# Changing an antibody Fv against a PIN domain nuclease

Target, a PIN domain nuclease from Verrucomicrobiota: MNLLLDSNTVVWFLEGAPALSDKAANLIESLESRSMVSSVTPWELAVKTGLGKIRLPYRLDEEFDSALESMGFELIPLSRSALERTARLPGHHRDPFDRLLVAEAIEHGATLISPNEVFDHYGVKRVW

Starting Fv: VH: EVQLQESGPSLVKPSQTLSLTCSVTGVSVTYFRRNWIRKFPGNKFEYMGYIRSERNAYYNPSLKSRISFTRDTSKNQFYLKLNSVTTEDTATYYCAIREFDIWGAGTTVTVSS VL: DVVMTQSPVSLPVSLGDQASISCRSSQSLLDDLGNNALHWFLQKPGQSPKLLIYKASNRASGVPDRFSGSGSGTDFTFKISRVEAEDLGVYFCFQDLQNPNTFGGGTKLEIK

The predicted pose of the binder on its target:
């Protein structure tokens, strides 16, 4: 099963946070799961850190990439087809990171792992 | 190569606390569910629970008042403590990761006076 | 707790025979993603358990194709198409849908 993790899911998984639902955690940990992380997720985290909205105990450089690799998570490259798809998405919300995540989920046939119910409006499968 | 190894006492007296260590090599387990399982004489397994972090753990209700899990991420280890043991806690204790794909070799603990 | 009932308790075979083991759960192990949270392990004497089949029918890495699993919901079957000497030991079913996770009572595969 192809999974695409939103930024909160990545952060909460790395921390073992109670905010991560058991259902999400169990699905990510499943042997058959292919967990993907958008290349824009470290950018989104950097923006939130710079705005003081989050504080991370790790660097968003090679340290972050090593943490993803140690978990078997794949940092997926941003494709031109995903960008084109983002431009044509309905206007259900305005968060540019979320809109790109929707496009990437469609591109990869992936299930979004996110508590954000707005994704349900796009016809993508979401688990939380 | 990923390996798990349990360590601790092979003999514990009734009413004492059993302390076991699971050491992991070949992979970081800091972020994943780390499980404890025991096997009683007679081929009966009991799932004891898991730890993901200090704030994210599950304890089998049959053991909840007696059991705790901790971890040391810098050593890539996780730990089991079982208080107030009785002879009924005599078992082989295992740690496991990766949805039970990887198990330690097991350590047999006898509770006897 | 979800009760896992295996049968038979002991299964004597000759090498080359087909072997079949049943596992029933006291409640459905089918999750809302369409997966059966039922797994099969082998424990050989003096060894740790080895995962053979996960999610009812998927062979774990390195597991020979003579091992198979089937079933859904509450009724599951594990099969060995041709028993080899290395297959002897105790087989367990295991569910991880509900906490506490629970094991079956085991089936000892042994030579007649």
């Amino acid at each position: 099963m192809n999974l695409l993790l939103d930024s909160n899911t990545v952060v909460w998984f790395l921390e073992g946070a109670p905010a991560l639902s058991d259902k999400a955690a169990n699905l990510i940990e499943s042997l058959e799961s292919r967990s993907m992380v958008s290349s824009v997720t470290p950018w989104e985290l950097a923006v939130k850190t710079g705005l003081g909205k989050i504080r991370l105990p790790y660097r968003l450089d090679e340290e972050f990439d090593s943490a993803l690799e140690s978990m078997g998570f794949e940092l997926i490259p941003l494709s031109r087809s995903a960008l084109e798809r983002t431009a044509r998405l309905p206007g259900h919300h305005r968060d540019p990171f979320d809109r790109l995540l929707v496009a990437e989920a469609i591109e990869h046939g992936a299930t979004l792992i996110s508590p954000n119910e707005v994704f349900d409006h796009y016809g993508v499968k979401r688990v939380w | 190569e990923v390996q798990l190894q349990e360590s601790g006492p092979s003999l514990v007296k009734p009413s004492q606390t059993l302390s076991l260590t699971c050491s992991v090599t070949g992979v970081s387990v800091t972020y994943f569910r780390r499980n404890w399982i025991r096997k009683f004489p007679g081929n009966k397994f009991e799932y004891m629970g898991y730890i993901r972090s200090e704030r994210n753990a599950y304890y089998n209700p049959s053991l909840k008042s007696r059991i705790s899990f901790t971890r040391d991420t810098s050593k890539n280890q996780f730990y089991l403590k079982l208080n107030s043991v009785t002879t009924e806690d005599t078992a082989t204790y295992y740690c496991a990761i990766r949805e039970f794909d990887i198990w330690g070799a097991g350590t047999t603990v006898t509770v006897s006076s | 707790d979800v009760v896992m009932t295996q049968s038979p308790v002991s299964l004597p075979v000759s090498l080359g025979d087909q072997a079949s083991i049943s596992c029933r759960s006291s409640q459905s192990l089918l999750d809302d993603l369409g997966n059966n949270a039922l797994h099969w392990f082998l424990q050989k004497p003096g060894q740790s358990p080895k995962l053979l089949i996960y999610k009812a029918s998927n062979r774990a890495s390195g597991v020979p194709d003579r091992f198979s699993g089937s079933g859904s919901g509450t009724d599951f079957t594990f099969k060995i198409s041709r028993v080899e000497a290395e297959d002897l030991g105790v087989y367990f079913c295991f569910q991880d849908l509900q906490n506490p996770n629970t094991f079956g009572g085991g089936t000892k595969l042994e030579i007649k």

Antibody residues carry H: (heavy) or L: (light), numbered sequentially along each chain; target residues have no prefix. All structures and binding effects here are computed, and none has been tested experimentally.

The site centres on the target helix running from D22 to E29. The heavy chain also covers the hydrophobic F13 and M71 and the G16–P18 loop, and both chains meet the S30–E32 loop. Each mutant is compared with the parent sequence, the best design so far.

## 1. L:Y54G

Framework residue L:Y54 rests against L31 and E32. With glycine, computed binding goes down. The position loses steady contact and L:K55 loses its hydrogen bond to S30, suggesting that this loop needs the ring's cover.

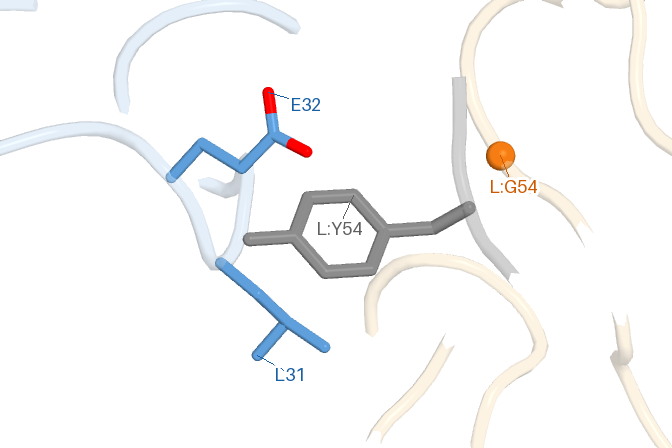
L:Y54G beside L31 and E32, with the old side chain gray, the new residue orange and the target blue. In every panel, a dashed line is a polar contact in that particular model; the discussion ignores those that don't recur across predictions.

## 2. H:T30N + H:F32I + H:R33K

In CDR-H1, H:T30 has no steady contact, H:F32 lies on F13, E29 and M71, and H:R33 bonds to N26 and E29. The mutant is predicted to bind better and becomes the parent sequence. H:N30 hydrogen-bonds to the I28 backbone and touches M71, while H:I32 still covers F13 and M71. H:K33 loses the salt bridge but keeps a backbone hydrogen bond to E29. The loop may fit better overall, though no change can be credited alone.

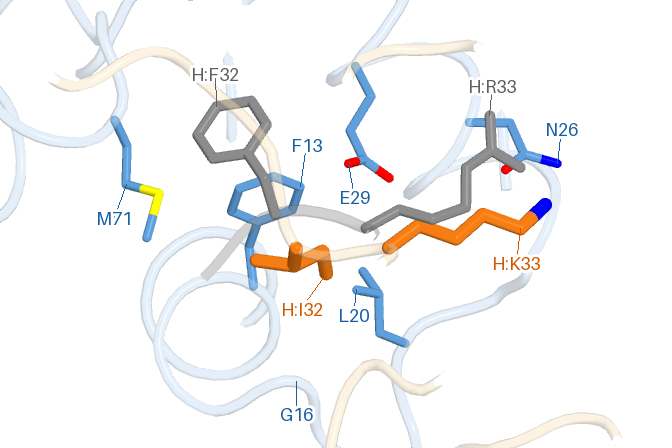
H:F32I and H:R33K with F13, N26, E29 and M71.

## 3. H:N30Q + L:L33F + L:Y54P

H:N30 contacts I28 and M71, L:L33 in CDR-L1 touches L27, and L:Y54 touches L31. Predicted binding is much weaker. No reliable pose emerges, so contacts cannot explain the loss.

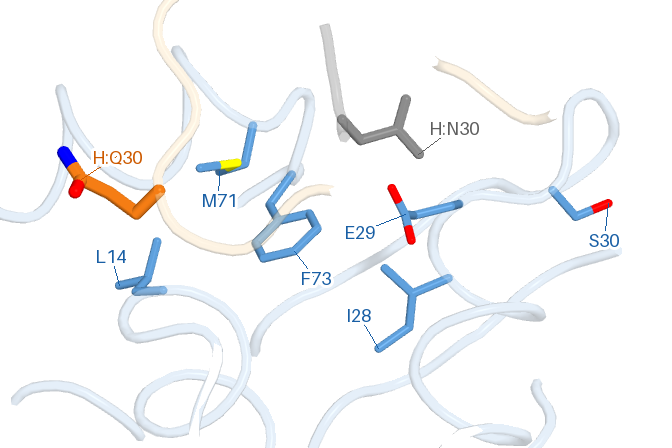
H:N30Q overlaid on the parent pose, near I28 and M71.

## 4. H:V29I + H:S53Y + H:R55S

H:V29 grazes S70 and M71. In CDR-H2, H:S53 hydrogen-bonds to the G16 backbone and H:R55 lies against P18. The calculation strongly disfavors this mutant. H:I29 remains peripheral, H:Y53 touches G16 and A17 without the hydrogen bond, and H:S55 hardly reaches P18. H:N56 also loses two backbone partners, so a poorer fit to this target loop is plausible.

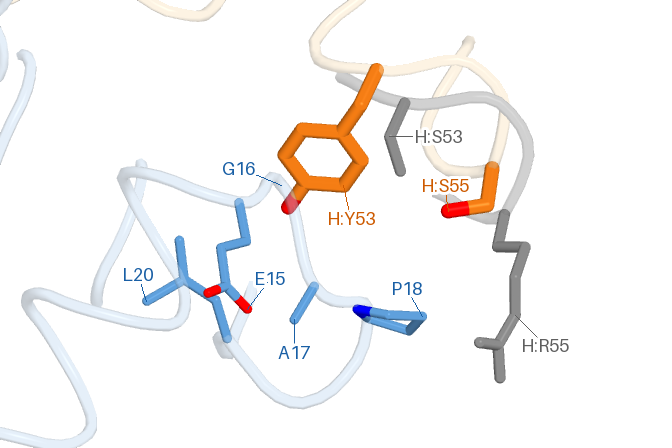
H:S53Y and H:R55S beside G16, A17 and P18.

## 5. H:E99A

H:E99 in CDR-H3 sits against E29 and S30. The modelled interaction gets stronger, and alanine is carried forward. H:A99 contacts L31, while H:N30 gains a backbone hydrogen bond with M71 and H:Y50 bonds to D22. Removing a negative charge beside E29 probably relieves repulsion, and a methyl group suits the neighboring leucine.

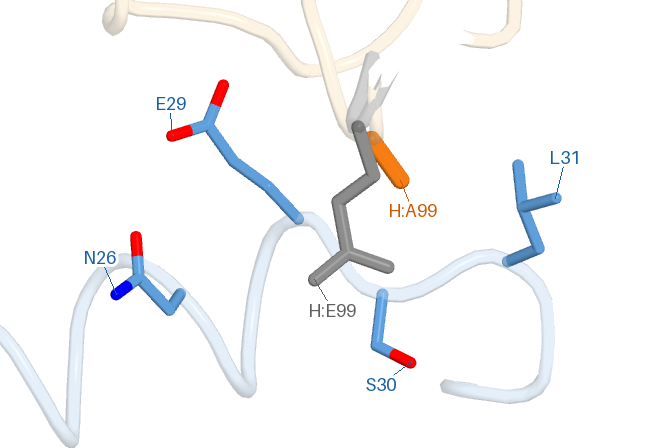
H:E99A with E29, S30 and L31.

## 6. H:Y31F + H:I32F + H:K33R

H:Y31 only brushes E29 and M71. H:I32 covers F13 and M71, H:K33 hydrogen-bonds to N26, and both bond to E29 through their backbones. Computed binding goes down. H:F31 reaches L14, A67 and M71, and H:R33 keeps both bonds, but H:F32 loses F13 and E29. The new hydrophobic contacts apparently do not compensate.

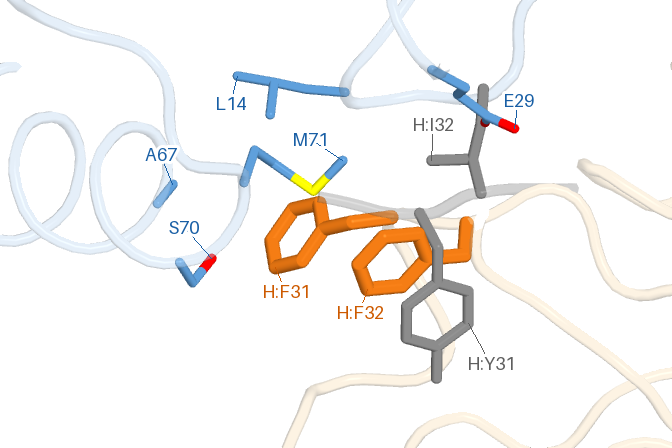
H:Y31F and H:I32F near L14, A67 and M71, with the parent overlaid on the mutant pose.

## 7. H:S53N

H:S53 nestles against G16 and hydrogen-bonds to its backbone. The mutant is predicted to bind much worse. Asparagine keeps the bond but loses the close packing, and the H:N56–A17, H:Y50–D22 and H:N30–M71 bonds disappear. There may be room here only for a small side chain.

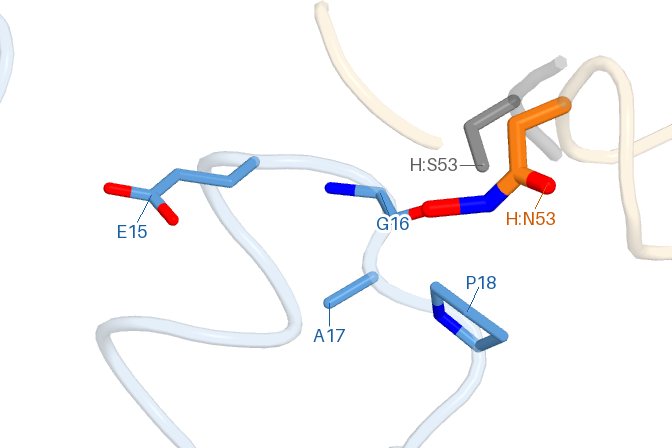
H:S53N beside G16 and A17.

## 8. H:I32W + H:K33S + L:Y54K

H:I32 spans F13 and M71, H:K33 bonds to N26 and E29, and L:Y54 touches L31. The modelled interaction gets far weaker. H:W32 loses M71, H:S33 bonds only to E29, and L:K54 trades L31 for a salt bridge with E32. That charge pair seems insufficient to replace the lost packing and N26 bonding.

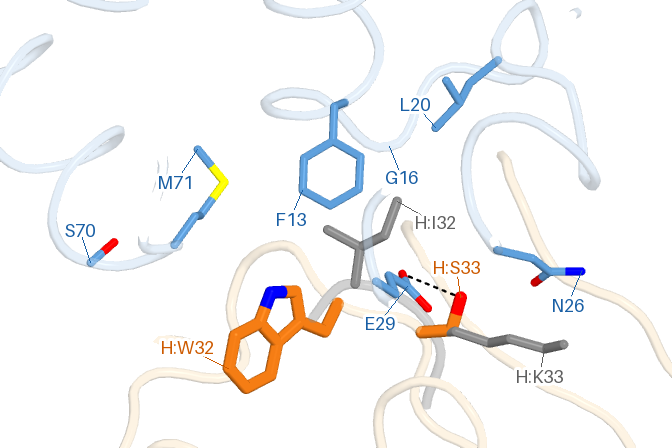
H:I32W and H:K33S with F13, N26, E29 and M71.

## 9. H:I32M + H:Y50F + H:D101I

H:I32 contacts F13 and M71, H:Y50 in CDR-H2 hydrogen-bonds to D22, and H:D101 in CDR-H3 rests on L31. Computed binding drops sharply, and the pose is uncertain. Phenylalanine lacks the hydroxyl that serves D22, but its share of the loss is unknown.

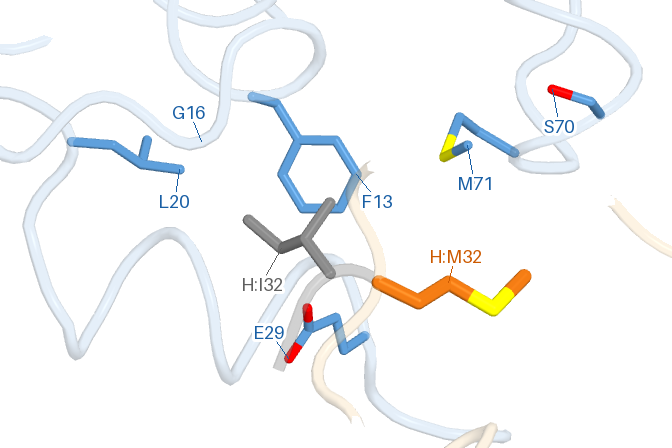
H:I32M near F13, E29 and M71.

## 10. H:S28R + H:V29L + L:D32T

H:S28 and H:V29 skim S70 from CDR-H1, while L:D32 in CDR-L1 forms a salt bridge with K23. This mutant is heavily disfavored by the calculation and has no dependable pose. Losing the charge opposite K23 is one possible cause.

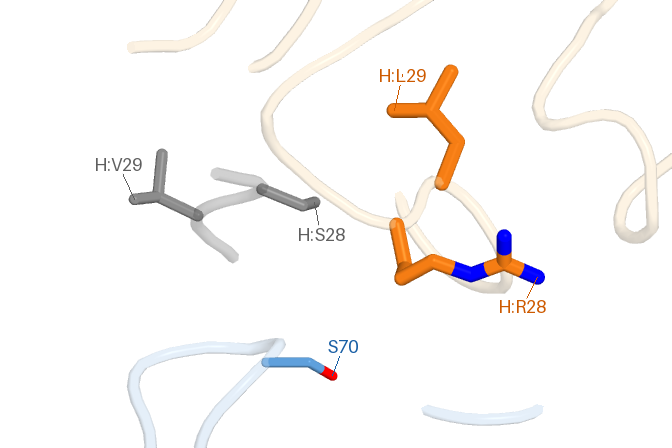
H:S28R and H:V29L overlaid on the parent pose, near S70.

## 11. H:S28P

H:S28 makes only glancing contact with S70. Predicted binding is essentially unchanged, and the parent sequence stays. Proline is just as peripheral, which probably explains the tolerance.

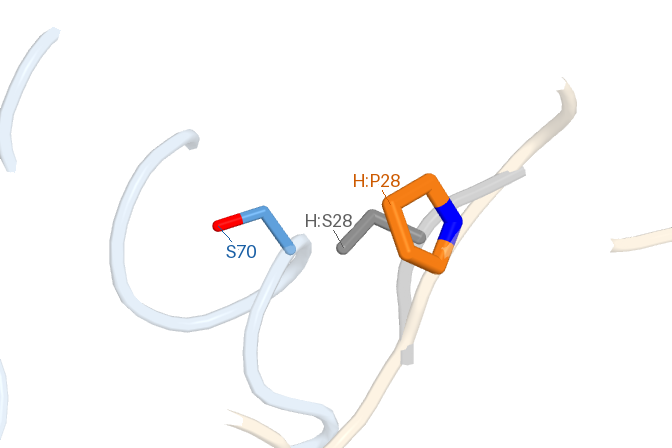
H:S28P beside S70.

## 12. L:Y54F

L:Y54 lies against L31. The calculation rates the mutant about equal, so tyrosine stays. Phenylalanine contacts L31 and E32. Together with the glycine result, this suggests that the ring matters and the hydroxyl is dispensable.

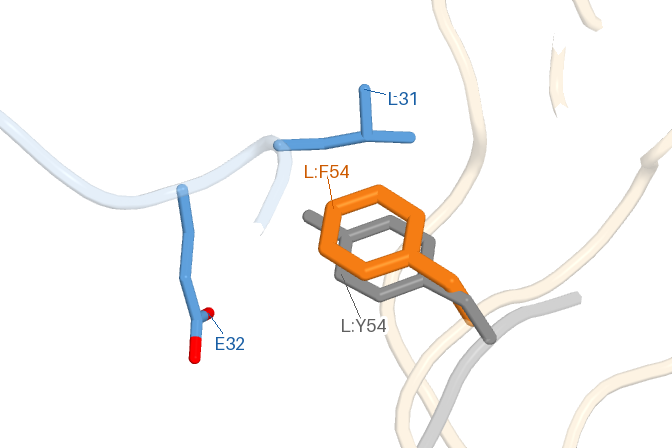
L:Y54F with L31 and E32.

## 13. H:S53I + L:L33F + L:Y54W

H:S53 bonds to G16, L:L33 touches L27 and V127, and L:Y54 touches L31. Predicted binding is far weaker, with no trustworthy pose. All three side chains grow, so crowding is possible, as inferred for H:S53N.

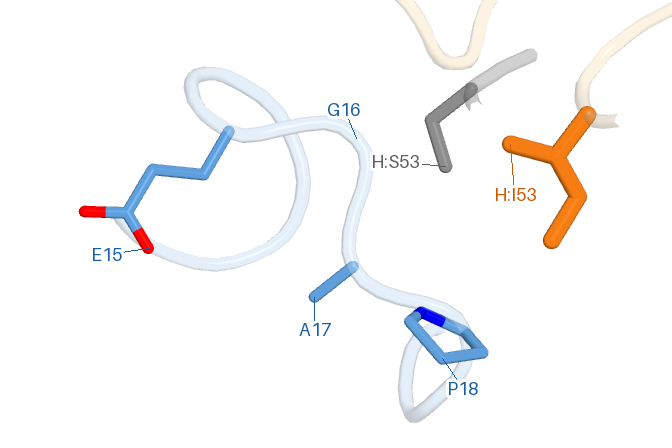
H:S53I near G16, A17 and P18.

## 14. H:I32F + H:K33R + H:R98K

H:I32 and H:K33 engage F13, M71, N26 and E29, while H:R98 in CDR-H3 grazes E29 and L31. The modelled interaction gets weaker. H:F32 loses its hydrophobic partners, both backbone bonds to E29 go, and H:K98 remains marginal. Restoring the starting phenylalanine and arginine again accompanies a loss, suggesting that the isoleucine–lysine pair fits better.

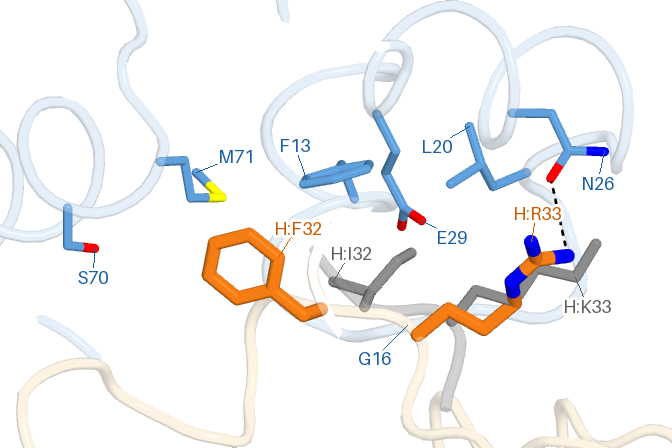
H:I32F and H:K33R with F13, N26, E29 and M71.

## 15. H:I32L + L:N99D

H:I32 contacts F13, M71 and E29, and L:N99 in CDR-L3 lies just within reach of D22. Computed binding goes down steeply. H:L32 keeps only F13, L:D99 has no steady contact, and H:Y50 and H:R52 lose contacts with D22. Leucine's different branching, repulsion between the aspartates, or both could be responsible.

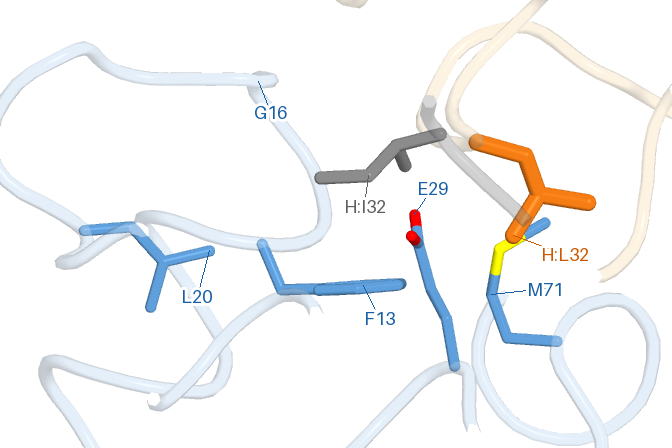
H:I32L with F13, E29 and M71.

## 16. H:Y31K + H:I32S

H:Y31 lightly touches E29 and M71, and H:I32 covers F13 and M71. The mutant is predicted to bind far worse, and its placement is unresolved. Two polar replacements may leave this hydrophobic patch poorly covered.

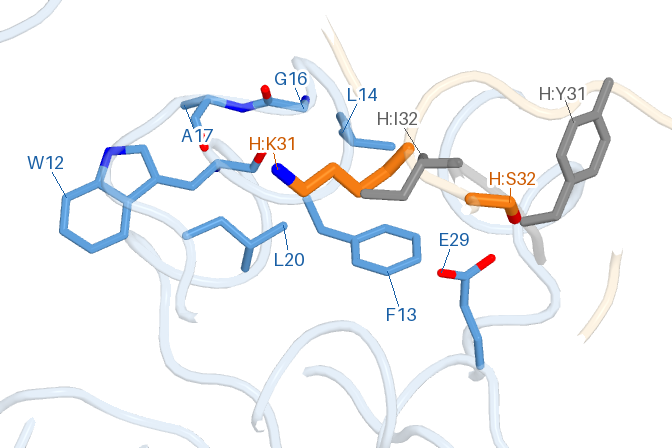
H:Y31K and H:I32S overlaid on the parent pose, near F13, L14 and E29.

## 17. L:L33V + L:N35L

In CDR-L1, L:L33 contacts L27 and V127, whereas L:N35 has no steady partner. Predicted binding is stronger, and both changes are kept. L:V33 touches M1 and L27, L:L35 touches M1 and E32, and L:N99 gains a hydrogen bond to D22. Hydrophobic cover of M1 may outweigh the bonds L:K55 loses to S30 and E32, although neither change is tested alone.

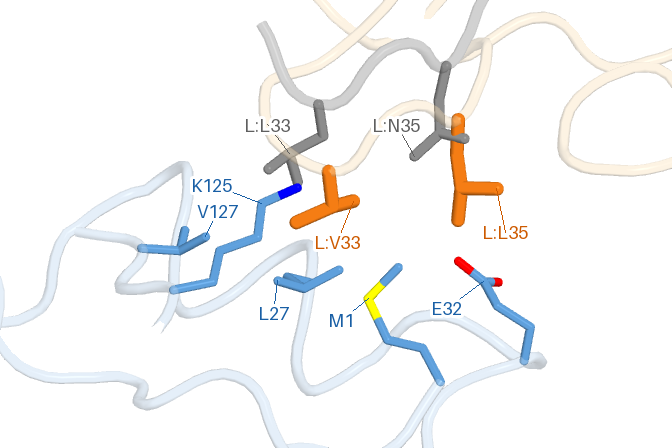
L:L33V and L:N35L with M1, L27, E32 and V127.

## The resulting design

The best design carries H:T30N + H:F32I + H:R33K + H:E99A + L:L33V + L:N35L. It is predicted to bind far better than the start, with a confidently modelled interface.

Final Fv: VH: EVQLQESGPSLVKPSQTLSLTCSVTGVSVNYIKRNWIRKFPGNKFEYMGYIRSERNAYYNPSLKSRISFTRDTSKNQFYLKLNSVTTEDTATYYCAIRAFDIWGAGTTVTVSS VL: DVVMTQSPVSLPVSLGDQASISCRSSQSLLDDVGLNALHWFLQKPGQSPKLLIYKASNRASGVPDRFSGSGSGTDFTFKISRVEAEDLGVYFCFQDLQNPNTFGGGTKLEIK

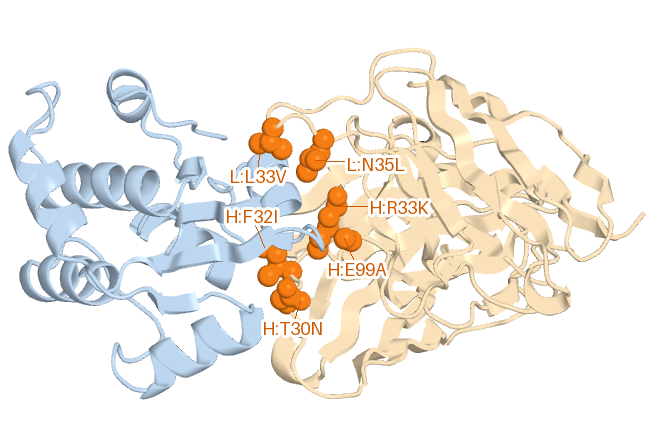
The final complex, with the target pale blue, the binder pale orange and changed side chains as orange spheres.

## What this target wants

The predictions favor compact hydrophobic contacts around a polar centre. H:I32 covers F13 and M71, with H:N30 alongside. H:A99, H:D101 and a tyrosine or phenylalanine at L:Y54 meet L31, while aliphatic L:V33 and L:L35 cover the patch formed by M1 and L27.

On the central helix, the favored design gives D22 hydrogen-bond donors and a positive charge through H:Y50, L:N99 and H:R52. K23 pairs with the acidic L:D32, H:K33 and H:R52 bond to N26, and the CDR-H1 backbone holds E29. Small, polar H:S53 fits against G16, flanked by H:R55 on P18 and H:N56 at A17.

The calculations argue against enlarging H:S53, removing the ring at L:Y54, or placing an acid at heavy position 99 beside E29. Every replacement of H:I32 also lowers predicted binding, though always in combination with other changes. An added salt bridge is no guarantee of a predicted gain, since several disfavored mutants acquire one.